# Reading a nanobody interface on an Mrr-like N-terminal domain, one swap at a time

The target is the Mrr-like N-terminal domain of a restriction system protein from an Actinomycetes bacterium. The site poses a mixed chemical problem. Greasy helix side chains need to be covered by something equally greasy, but acidic residues sit among them, basic residues lie toward one edge, and nearby loops expose backbone that can hydrogen-bond. A binder has to bury the first without stranding charge against the rest.

Both the structures and the verdicts here are computed: the binding labels come from scoring predicted complexes, not from measurements.

The binder is a nanobody, numbered sequentially along the chain shown.

Target sequence: MTEKWPTSAELTEAFLRVLSRSGGSATVTELDLGVIEEIKLSTTLLAVKRSGNRGEIQYRLAWVRTKAKQNGLVTREADRNWKITDKGQAQVK

Starting nanobody: QVQLQESGGGLVQAGGSLRLSCAASGNNLTFYFSGWYRQAPGKERELVASIVRNRPPEYADSVKGRFTISRDNAKNTVYLQMNSLKPEDTAVYYCAAIVFFTGRSRNPDGSFQLYWGQGTQVTVSS

The predicted pose of the binder on its target:
């Protein structure tokens, strides 16, 4: 692996921007696609495997969502959509 | 569940050509990322060629000008045209893809997933 990954902070900032632009609620697929496009993740990093059929970017974005929820920036709805909170919206850059 | 199936491998003499195919099973899906990897015995798997939606294809230096990756979205298939084959191209070739579903999605837990095929052997004799 010769390319550097975006930091967790960079991924979180992109995640919140994408979620906010999606009307404050989005599916995991919409969020993952939106963040990958927002940061223009390289094809080298898109192909990096974490384990089994799980990509490294999928792993990192799942962690971003988990931390954002722990920090009160987003909630996970009963229908498994993710929603931005007022606190999360205030941190959109 | 998505499955990727490679085909088109085989035995070919140096200088020859082969066309690999990778078909994705399933309805209402499209490729976001598609890539071909290869692994020779005792070596690590390496990326050969890749396509990301709305970006030009990329190639490993060792295959530029000889290999061409393409896709047919209507058939959910990715191709690798391999020309001017050399013995060092001998390997098991694997297809990888990130797909995204376009059909109804009520409560998706469908983040992009990286799927792999089972591989197809390419053997280039001198």
């Amino acid at each position: 692996m010769t390319e550097k990954w975006p930091t967790s902070a960079e991924l979180t900032e992109a995640f919140l921007r994408v979620l906010s632009r999606s009307g404050g609620s989005a599916t995991v697929t919409e969020l993952d696609l939106g963040v990958i496009e927002e940061i223009k993740l390289s094809t080298t990093l898109l192909a990096v495997k974490r384990s089994g059929n799980r990509g490294e970017i999928q792993y990192r974005l799942a962690w971003v969502r988990t931390k954002a929820k722990q920090n009160g920036l987003v909630t996970r709805e009963a229908d498994r959509n993710w929603k931005i909170t007022d606190k999360g919206q205030a941190q959109v850059k | 569940q998505v499955q990727l199936q490679e085909s088109g491998g085989g035995l070919v003499q140096a200088g020859g050509s082969l066309r690999l195919s990778c078909a994705a099973s399933g309805n209402n899906l499209t490729f976001y990322f598609s890539g071909w990897y290869r692994q020779a015995p005792g070596k690590e798997r390496e990326l050969v060629a890749s396509i990301v939606r709305n970006r030009p294809p990329e190639y490993a230096d060792s295959v530029k000008g000889r290999f061409t990756i393409s896709r047919d979205n209507a058939k959910n298939t990715v191709y690798l045209q391999m020309n001017s084959l050399k013995p060092e191209d001998t390997a098991v070739y694997y297809c990888a893809a990130i797909v995204f579903f376009t059909g109804r999605s009520r409560n998706p837990d469908g983040s992009f997933q990286l799927y792999w095929g089972q591989g197809t052997q390419v053997t280039v004799s001198s």

## The first loop on the helix

The first candidate carried two swaps in the binder's first loop, tyrosine 32 to asparagine and phenylalanine 33 to isoleucine. It was far inferior by the score, so the working design stayed as it was. Tyr32 had lain against the target's Leu33, Ile36, Glu37 and Leu46, and Phe33 against its Ala47. With both replaced, the model gave no trustworthy placement for either residue. Losing two aromatic rings from a greasy surface probably hurt, though the pair can't be split.

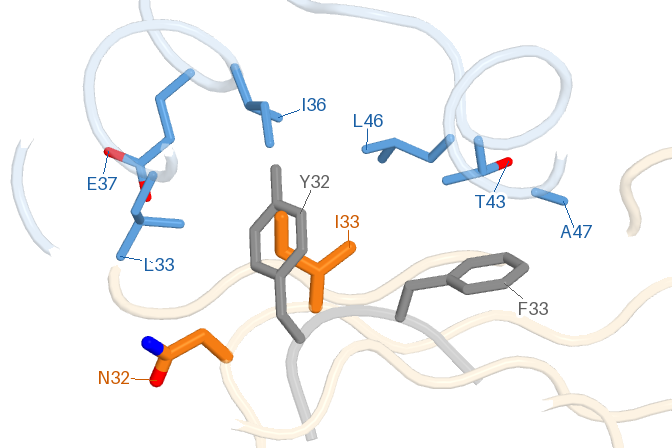
Close-up of tyrosine 32 to asparagine and phenylalanine 33 to isoleucine, with the old side chains gray, the new ones orange, and target residues including Leu33, Ile36 and Ala47 blue. These views use one predicted model apiece and draw its polar contacts as dashes; the discussion ignores those that don't recur across predictions.

## The far end of the third loop

Next came phenylalanine 112 to tyrosine together with leucine 114 to isoleucine. Computed binding went down by a wide margin, and neither swap was kept. In the working design, Phe112 covered the target's Asp32, Leu33, Ile36 and Gln58, while Leu114 sat on Ala47, Lys49 and Gly55 and paired backbone to backbone with Asn53. Neither new residue could be placed reliably. Tyrosine's added hydroxyl may have been unwelcome in a greasy contact, but the leucine changed too.

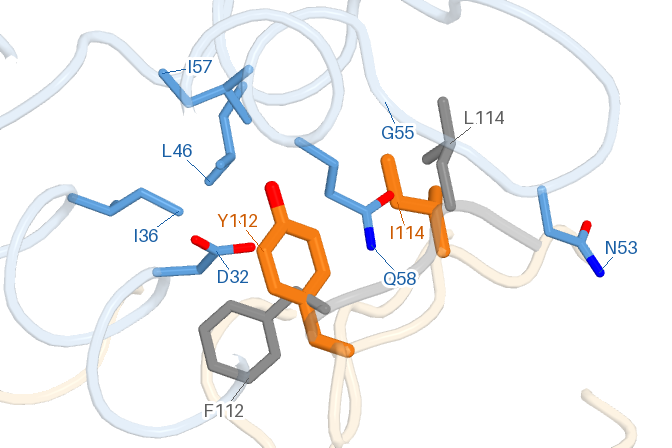
Close-up of phenylalanine 112 to tyrosine and leucine 114 to isoleucine, with target residues including Asp32, Ile36, Asn53 and Gln58.

Another candidate joined valine 52 to methionine, in the second loop, with phenylalanine 112 to leucine. The score hardly moved, and the working design was retained. Met52 still met the target's Leu46 but let go of Thr43; Leu112 held Asp32 and Leu33 but not Ile36. Elsewhere, binder Arg55 traded a hydrogen bond to the backbone of target Leu41 for a salt bridge with Glu37. All four side chains are hydrophobic, which may be why the exchange came out even.

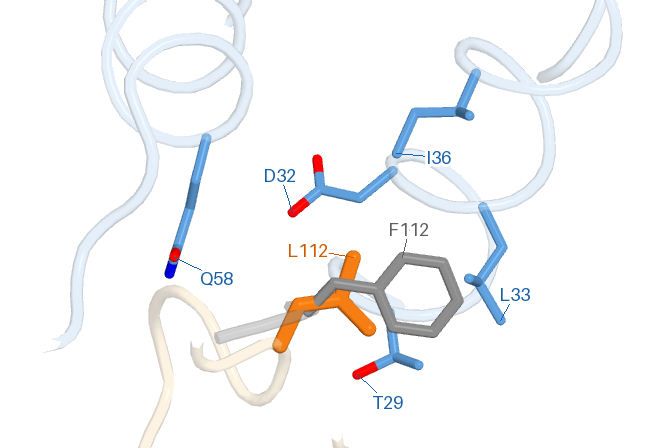
Close-up of phenylalanine 112 to leucine, with target residues Thr29, Asp32, Leu33, Ile36 and Gln58.

## The second loop

Valine 52 to aspartate was tested alone. This candidate was far inferior by the score and was dropped. Val52 had packed against the target's Thr43 and Leu46, whereas Asp52 had no dependable position. A likely reason is that a charged carboxylate pays a high price beside a leucine.

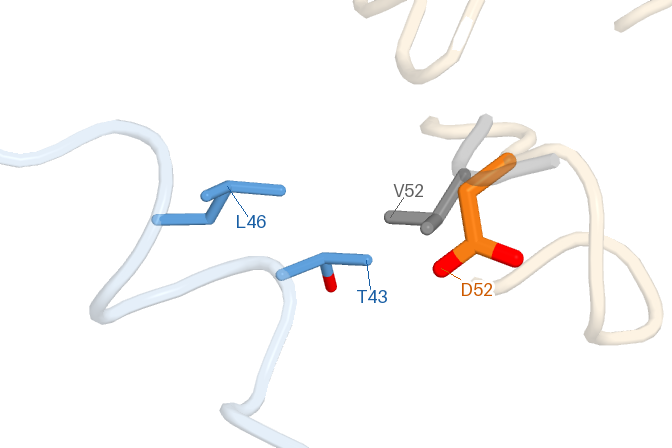
Close-up of valine 52 to aspartate, with target residues Thr43 and Leu46.

Arginine 55 to tyrosine, also alone, sent computed binding down just as heavily, and the arginine stayed. Its side chain had hydrogen-bonded to the backbone of target Leu41; Tyr55 could not be placed with confidence. Tyrosine lacks arginine's positive charge and has fewer hydrogen-bonding groups, which may account for the drop.

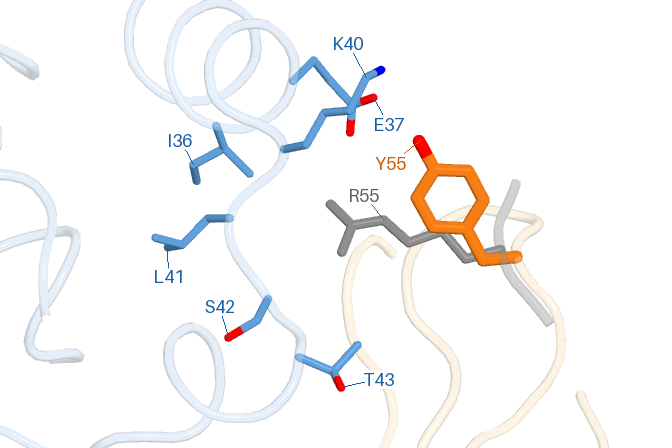
Close-up of arginine 55 to tyrosine, with the variant laid onto the earlier design's pose and target residues including Glu37, Lys40 and Leu41.

## Along the third loop

The swap of aspartate 109 to arginine reversed a charge. By the score it was level with the working design, which went forward unchanged. Asp109 had formed a salt bridge with the target's Arg80, and Arg109 made no steady contact at all. The new arginine perhaps simply pointed away from the like-charged one, and the lost salt bridge seems to have been worth little in this context.

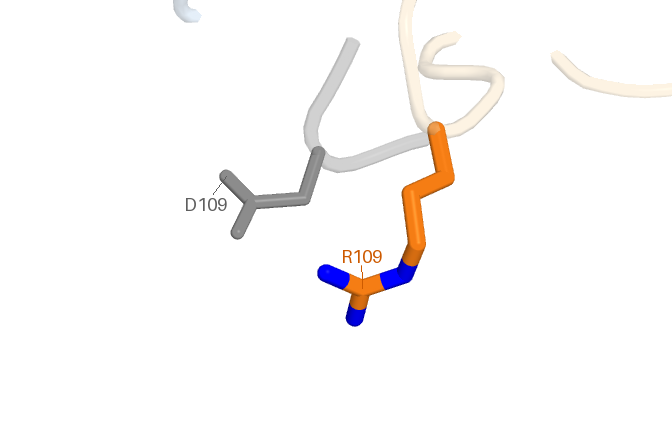
Close-up of aspartate 109 to arginine, with the old binder laid onto the new pose and no target residue close enough to be drawn.

Leucine 114 to histidine also left the score about where it was, and it was not adopted. His114 kept the contacts with target Ala47, Lys49 and Gly55, added one to Asn53, and preserved the backbone pairing there. That close match in contacts fits the flat result.

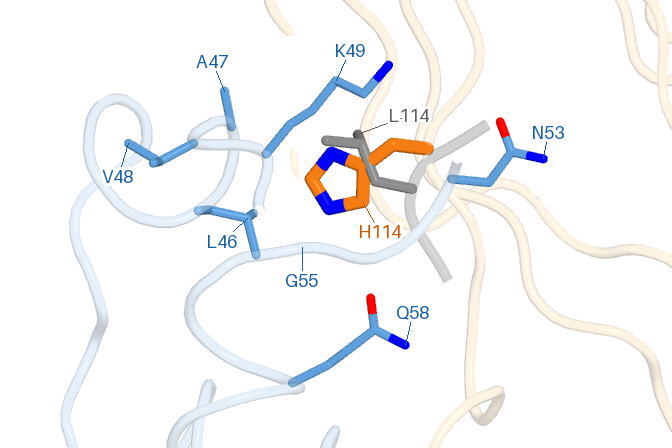
Close-up of leucine 114 to histidine, with target residues including Ala47, Lys49, Asn53 and Gly55.

With isoleucine 98 to threonine, computed binding went down clearly, and the swap was rejected. Ile98 had packed on the target's Leu46, which Thr98 only grazed. Binder Asn54 gained a hydrogen bond to Glu37, but Phe33 lost Ala47 and the backbone of Phe112 lost Gln58. Threonine is smaller in its greasy part and more polar, so it probably covered the leucine less well.

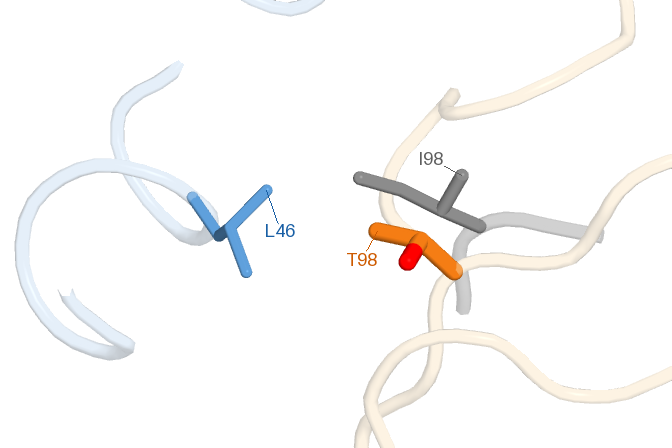
Close-up of isoleucine 98 to threonine, with target residue Leu46.

Phenylalanine 112 to isoleucine, on its own, was superior by the score and became the new working design. Ile112 kept the target's Asp32 and Leu33 but gave up Ile36, Gln58 and the backbone hydrogen bond to Gln58. In return, binder Phe100 now lay on Thr29, and Tyr115 hydrogen-bonded to Asn53. The contacts don't settle why this was a gain; a less bulky side chain may have let the neighbors settle better.

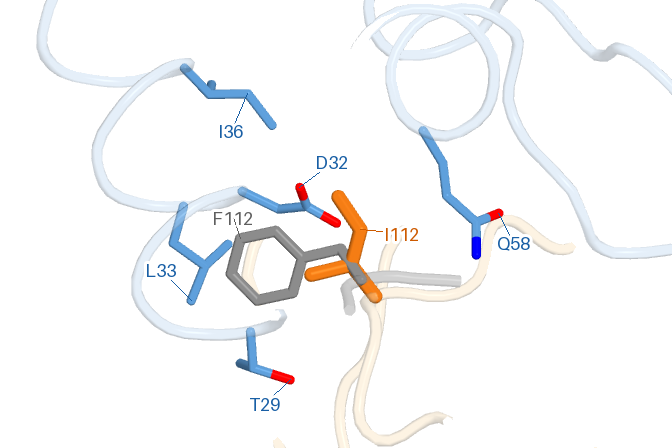
Close-up of phenylalanine 112 to isoleucine, with target residues Thr29, Asp32, Leu33, Ile36 and Gln58.

## Where the first and third loops share the helix

Two swaps were then made together, tyrosine 32 to phenylalanine and isoleucine 112 to proline. Computed binding went up, and both were carried forward. Phe32 stayed on the target's Leu33, Ile36 and Glu37 but lost the tyrosine's hydrogen bond to Glu37. Pro112 kept Asp32 and Leu33 and added Thr29. In the second loop, Arg53 formed a salt bridge with Glu37, and Asn54 a hydrogen bond to it. Those new polar contacts may have repaid the lost one, but credit can't be divided between the swaps.

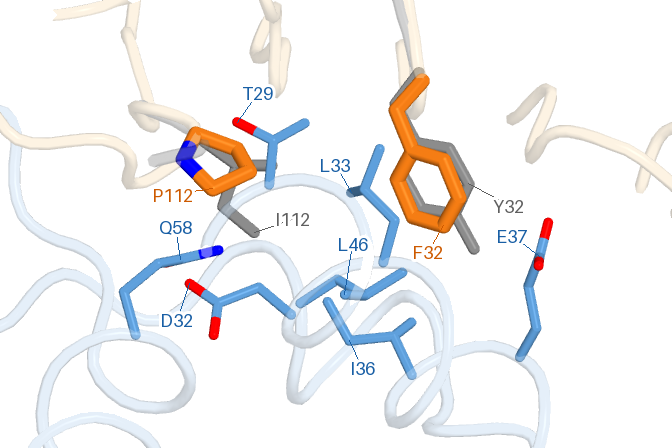
Close-up of tyrosine 32 to phenylalanine and isoleucine 112 to proline, with target residues including Thr29, Asp32, Leu33 and Glu37.

Arginine 106 to glutamate and leucine 114 to tyrosine followed as a pair. The candidate was far inferior by the score, and the working design stood. Residue 106 had no steady target contact before or after. Tyr114 kept the backbone pairing with target Asn53 and hydrogen-bonded to the backbone of Leu46, but left Ala47 and Lys49. Binder Phe33 and Tyr37 also lost contacts with Ala47. The larger tyrosine may have pushed this packing apart.

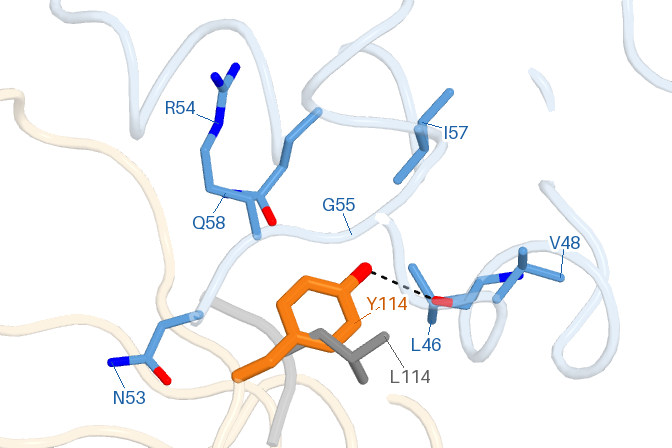
Close-up of leucine 114 to tyrosine, with target residues including Leu46, Asn53, Arg54 and Gly55.

In the next pair, arginine 106 became tyrosine and serine 111 became leucine. Computed binding went down, and neither was kept. Tyr106 only brushed the target's Arg80. Ser111 had hydrogen-bonded to Asp32, while Leu111 rested on Val28 instead. Leucine cannot replace that hydrogen bond, a plausible part of the loss.

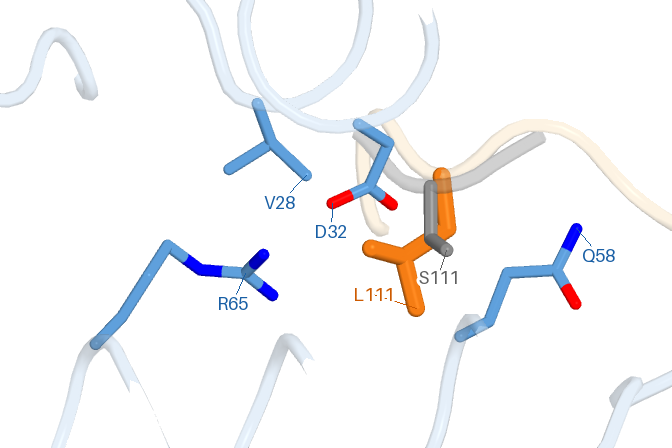
Close-up of serine 111 to leucine, with target residues Val28, Asp32, Gln58 and Arg65.

Asparagine 107 to aspartate and glutamine 113 to aspartate gave a candidate roughly equal to the working design, which was left alone. Residue 107 had no steady partner either way, and Asp113 lay on target Asn53 just as Gln113 had. With the local contacts so little altered, a flat score is unsurprising.

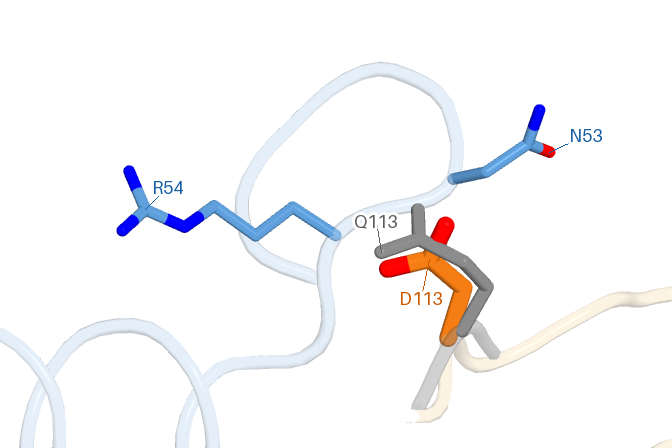
Close-up of glutamine 113 to aspartate, with target residues Asn53 and Arg54.

## The second loop's charged contact

Arginine 53 to tyrosine was inferior by the score, and the arginine remained. Its salt bridge with the target's Glu37 shrank to a marginal touch from Tyr53. Arg55 picked up a salt bridge with Glu37, but Val52 lost Leu46 and Asn54 lost its hydrogen bond to Glu37. An uncharged tyrosine probably answers that acid less well.

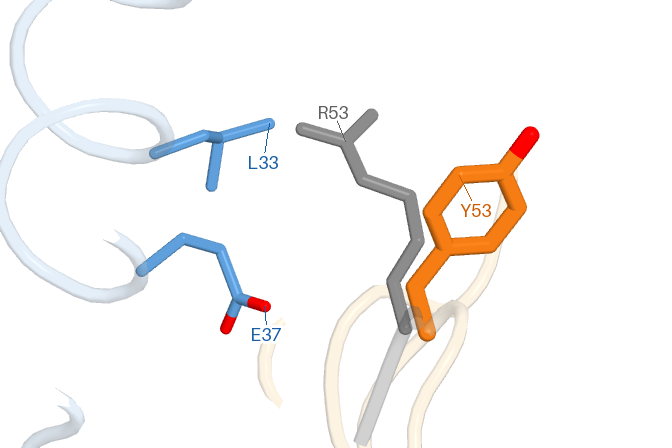
Close-up of arginine 53 to tyrosine, with target residues Leu33 and Glu37.

## The third loop, from center to edge

Isoleucine 98 to tryptophan was paired with proline 112 to lysine. Computed binding went down sharply, and both were discarded. Trp98 actually touched more of the target, namely Ile36, Leu46, Ile57 and Gln58. Lys112, however, left Thr29, Asp32 and Leu33 for Asn53, and binder Gly110 lost its backbone hydrogen bonds to Thr29. The bulky tryptophan may have displaced the loop, though the lysine could equally be to blame.

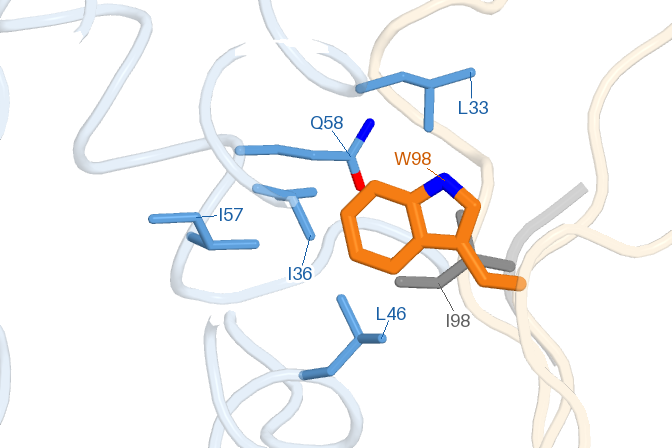
Close-up of isoleucine 98 to tryptophan, with target residues Leu33, Ile36, Leu46, Ile57 and Gln58.

Phenylalanine 100 to tyrosine and glycine 110 to glutamate were introduced together. This candidate was superior by the score and became the working design. Tyr100 kept the target's Thr29 and Leu33, and Glu110 kept one backbone hydrogen bond to Thr29. Neighboring Asp109 now formed a salt bridge with Arg76 and packed against Arg80. Extra negative charge near those arginines may have helped, but neither swap was isolated.

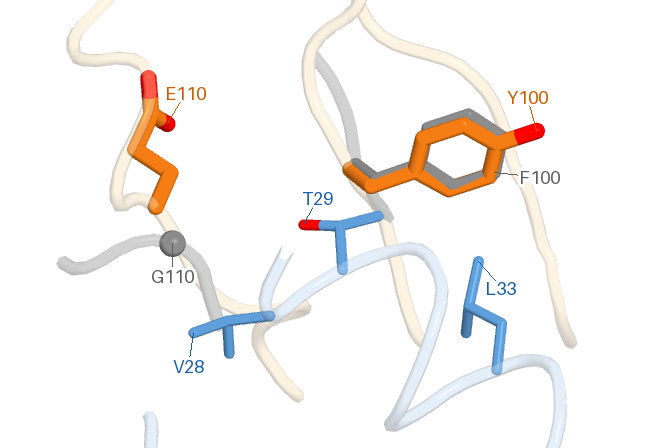
Close-up of phenylalanine 100 to tyrosine and glycine 110 to glutamate, with target residues Val28, Thr29 and Leu33.

Serine 111 to glycine made no real difference to the score, and serine was retained. By this stage Ser111 had only marginal contact with the target's Val28, Thr29 and Asp32, and Gly111 still grazed the first two. There was little side-chain contact to lose.

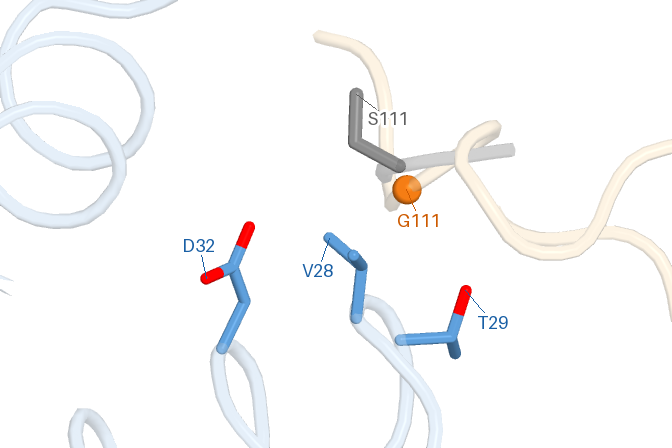
Close-up of serine 111 to glycine, with target residues Val28, Thr29 and Asp32.

## The second loop's outer edge

Serine 50 to leucine and glutamate 58 to aspartate were tried as a pair. Computed binding fell steeply, and the working design held. Leu50 still packed on target Thr43, but Asp58 merely skimmed it where Glu58 had hydrogen-bonded. Binder Trp116 also lost a hydrogen bond to the backbone of Ala47. Aspartate's shorter side chain may not have reached, though leucine's bulk could matter as well.

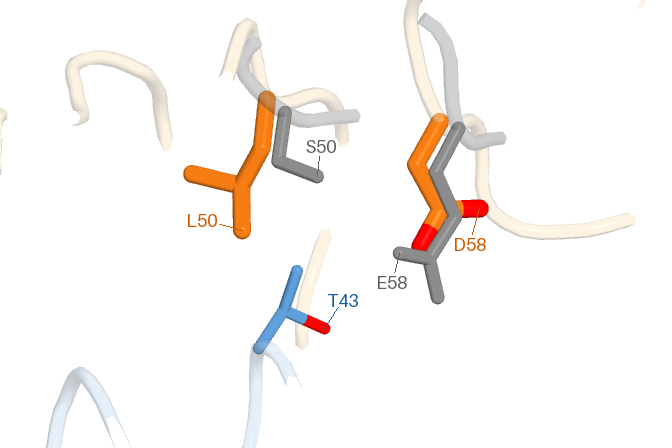
Close-up of serine 50 to leucine and glutamate 58 to aspartate, with target residue Thr43.

## The finished interface

The best design overall was therefore the one with Phe32, Tyr100, Glu110 and Pro112, far superior to the starting nanobody by the score.

Final nanobody: QVQLQESGGGLVQAGGSLRLSCAASGNNLTFFFSGWYRQAPGKERELVASIVRNRPPEYADSVKGRFTISRDNAKNTVYLQMNSLKPEDTAVYYCAAIVYFTGRSRNPDESPQLYWGQGTQVTVSS

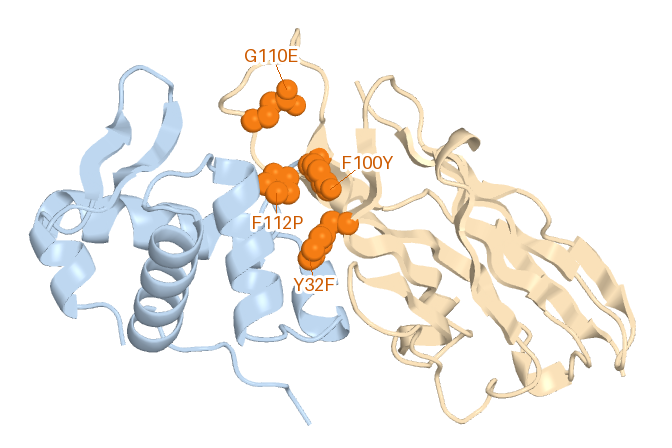
The whole final complex, with the target pale blue, the binder pale orange, and the side chains that differ from the start shown as orange spheres.

## What this target wants from a binder

The predictions favor a hydrophobic center. Binder position 98 wants isoleucine: threonine alone weakened the computed result, and tryptophan failed in company with a lysine. Position 52 wants a modest greasy side chain and should not be acidic; methionine looked tolerable. An aromatic at 32 fits the target's helix, and Phe33 is best left in place, though those two were lost only together.

At 112, isoleucine beat phenylalanine on its own, and proline did better still alongside Phe32. Lysine and tyrosine there appeared only in failed pairs. Leucine at 114 is the safe choice; histidine matched it, while isoleucine and tyrosine came with large losses in pairs.

Around this center, charge should be complementary. Arginine is favored at 53, facing the target's Glu37, and at 55, near Leu41's backbone; tyrosine hurt at both. Acidic residues at 109 and 110 suit the target's Arg76 and Arg80, but only tentatively, since reversing 109 cost nothing in the starting design and Glu110 arrived with Tyr100. Keeping Ser50 and Glu58 beside Thr43 is prudent, although which of them matters more remains open. Position 111 accepts glycine or serine, and 107 and 113 tolerated aspartate, so these offer room for change but little expected gain.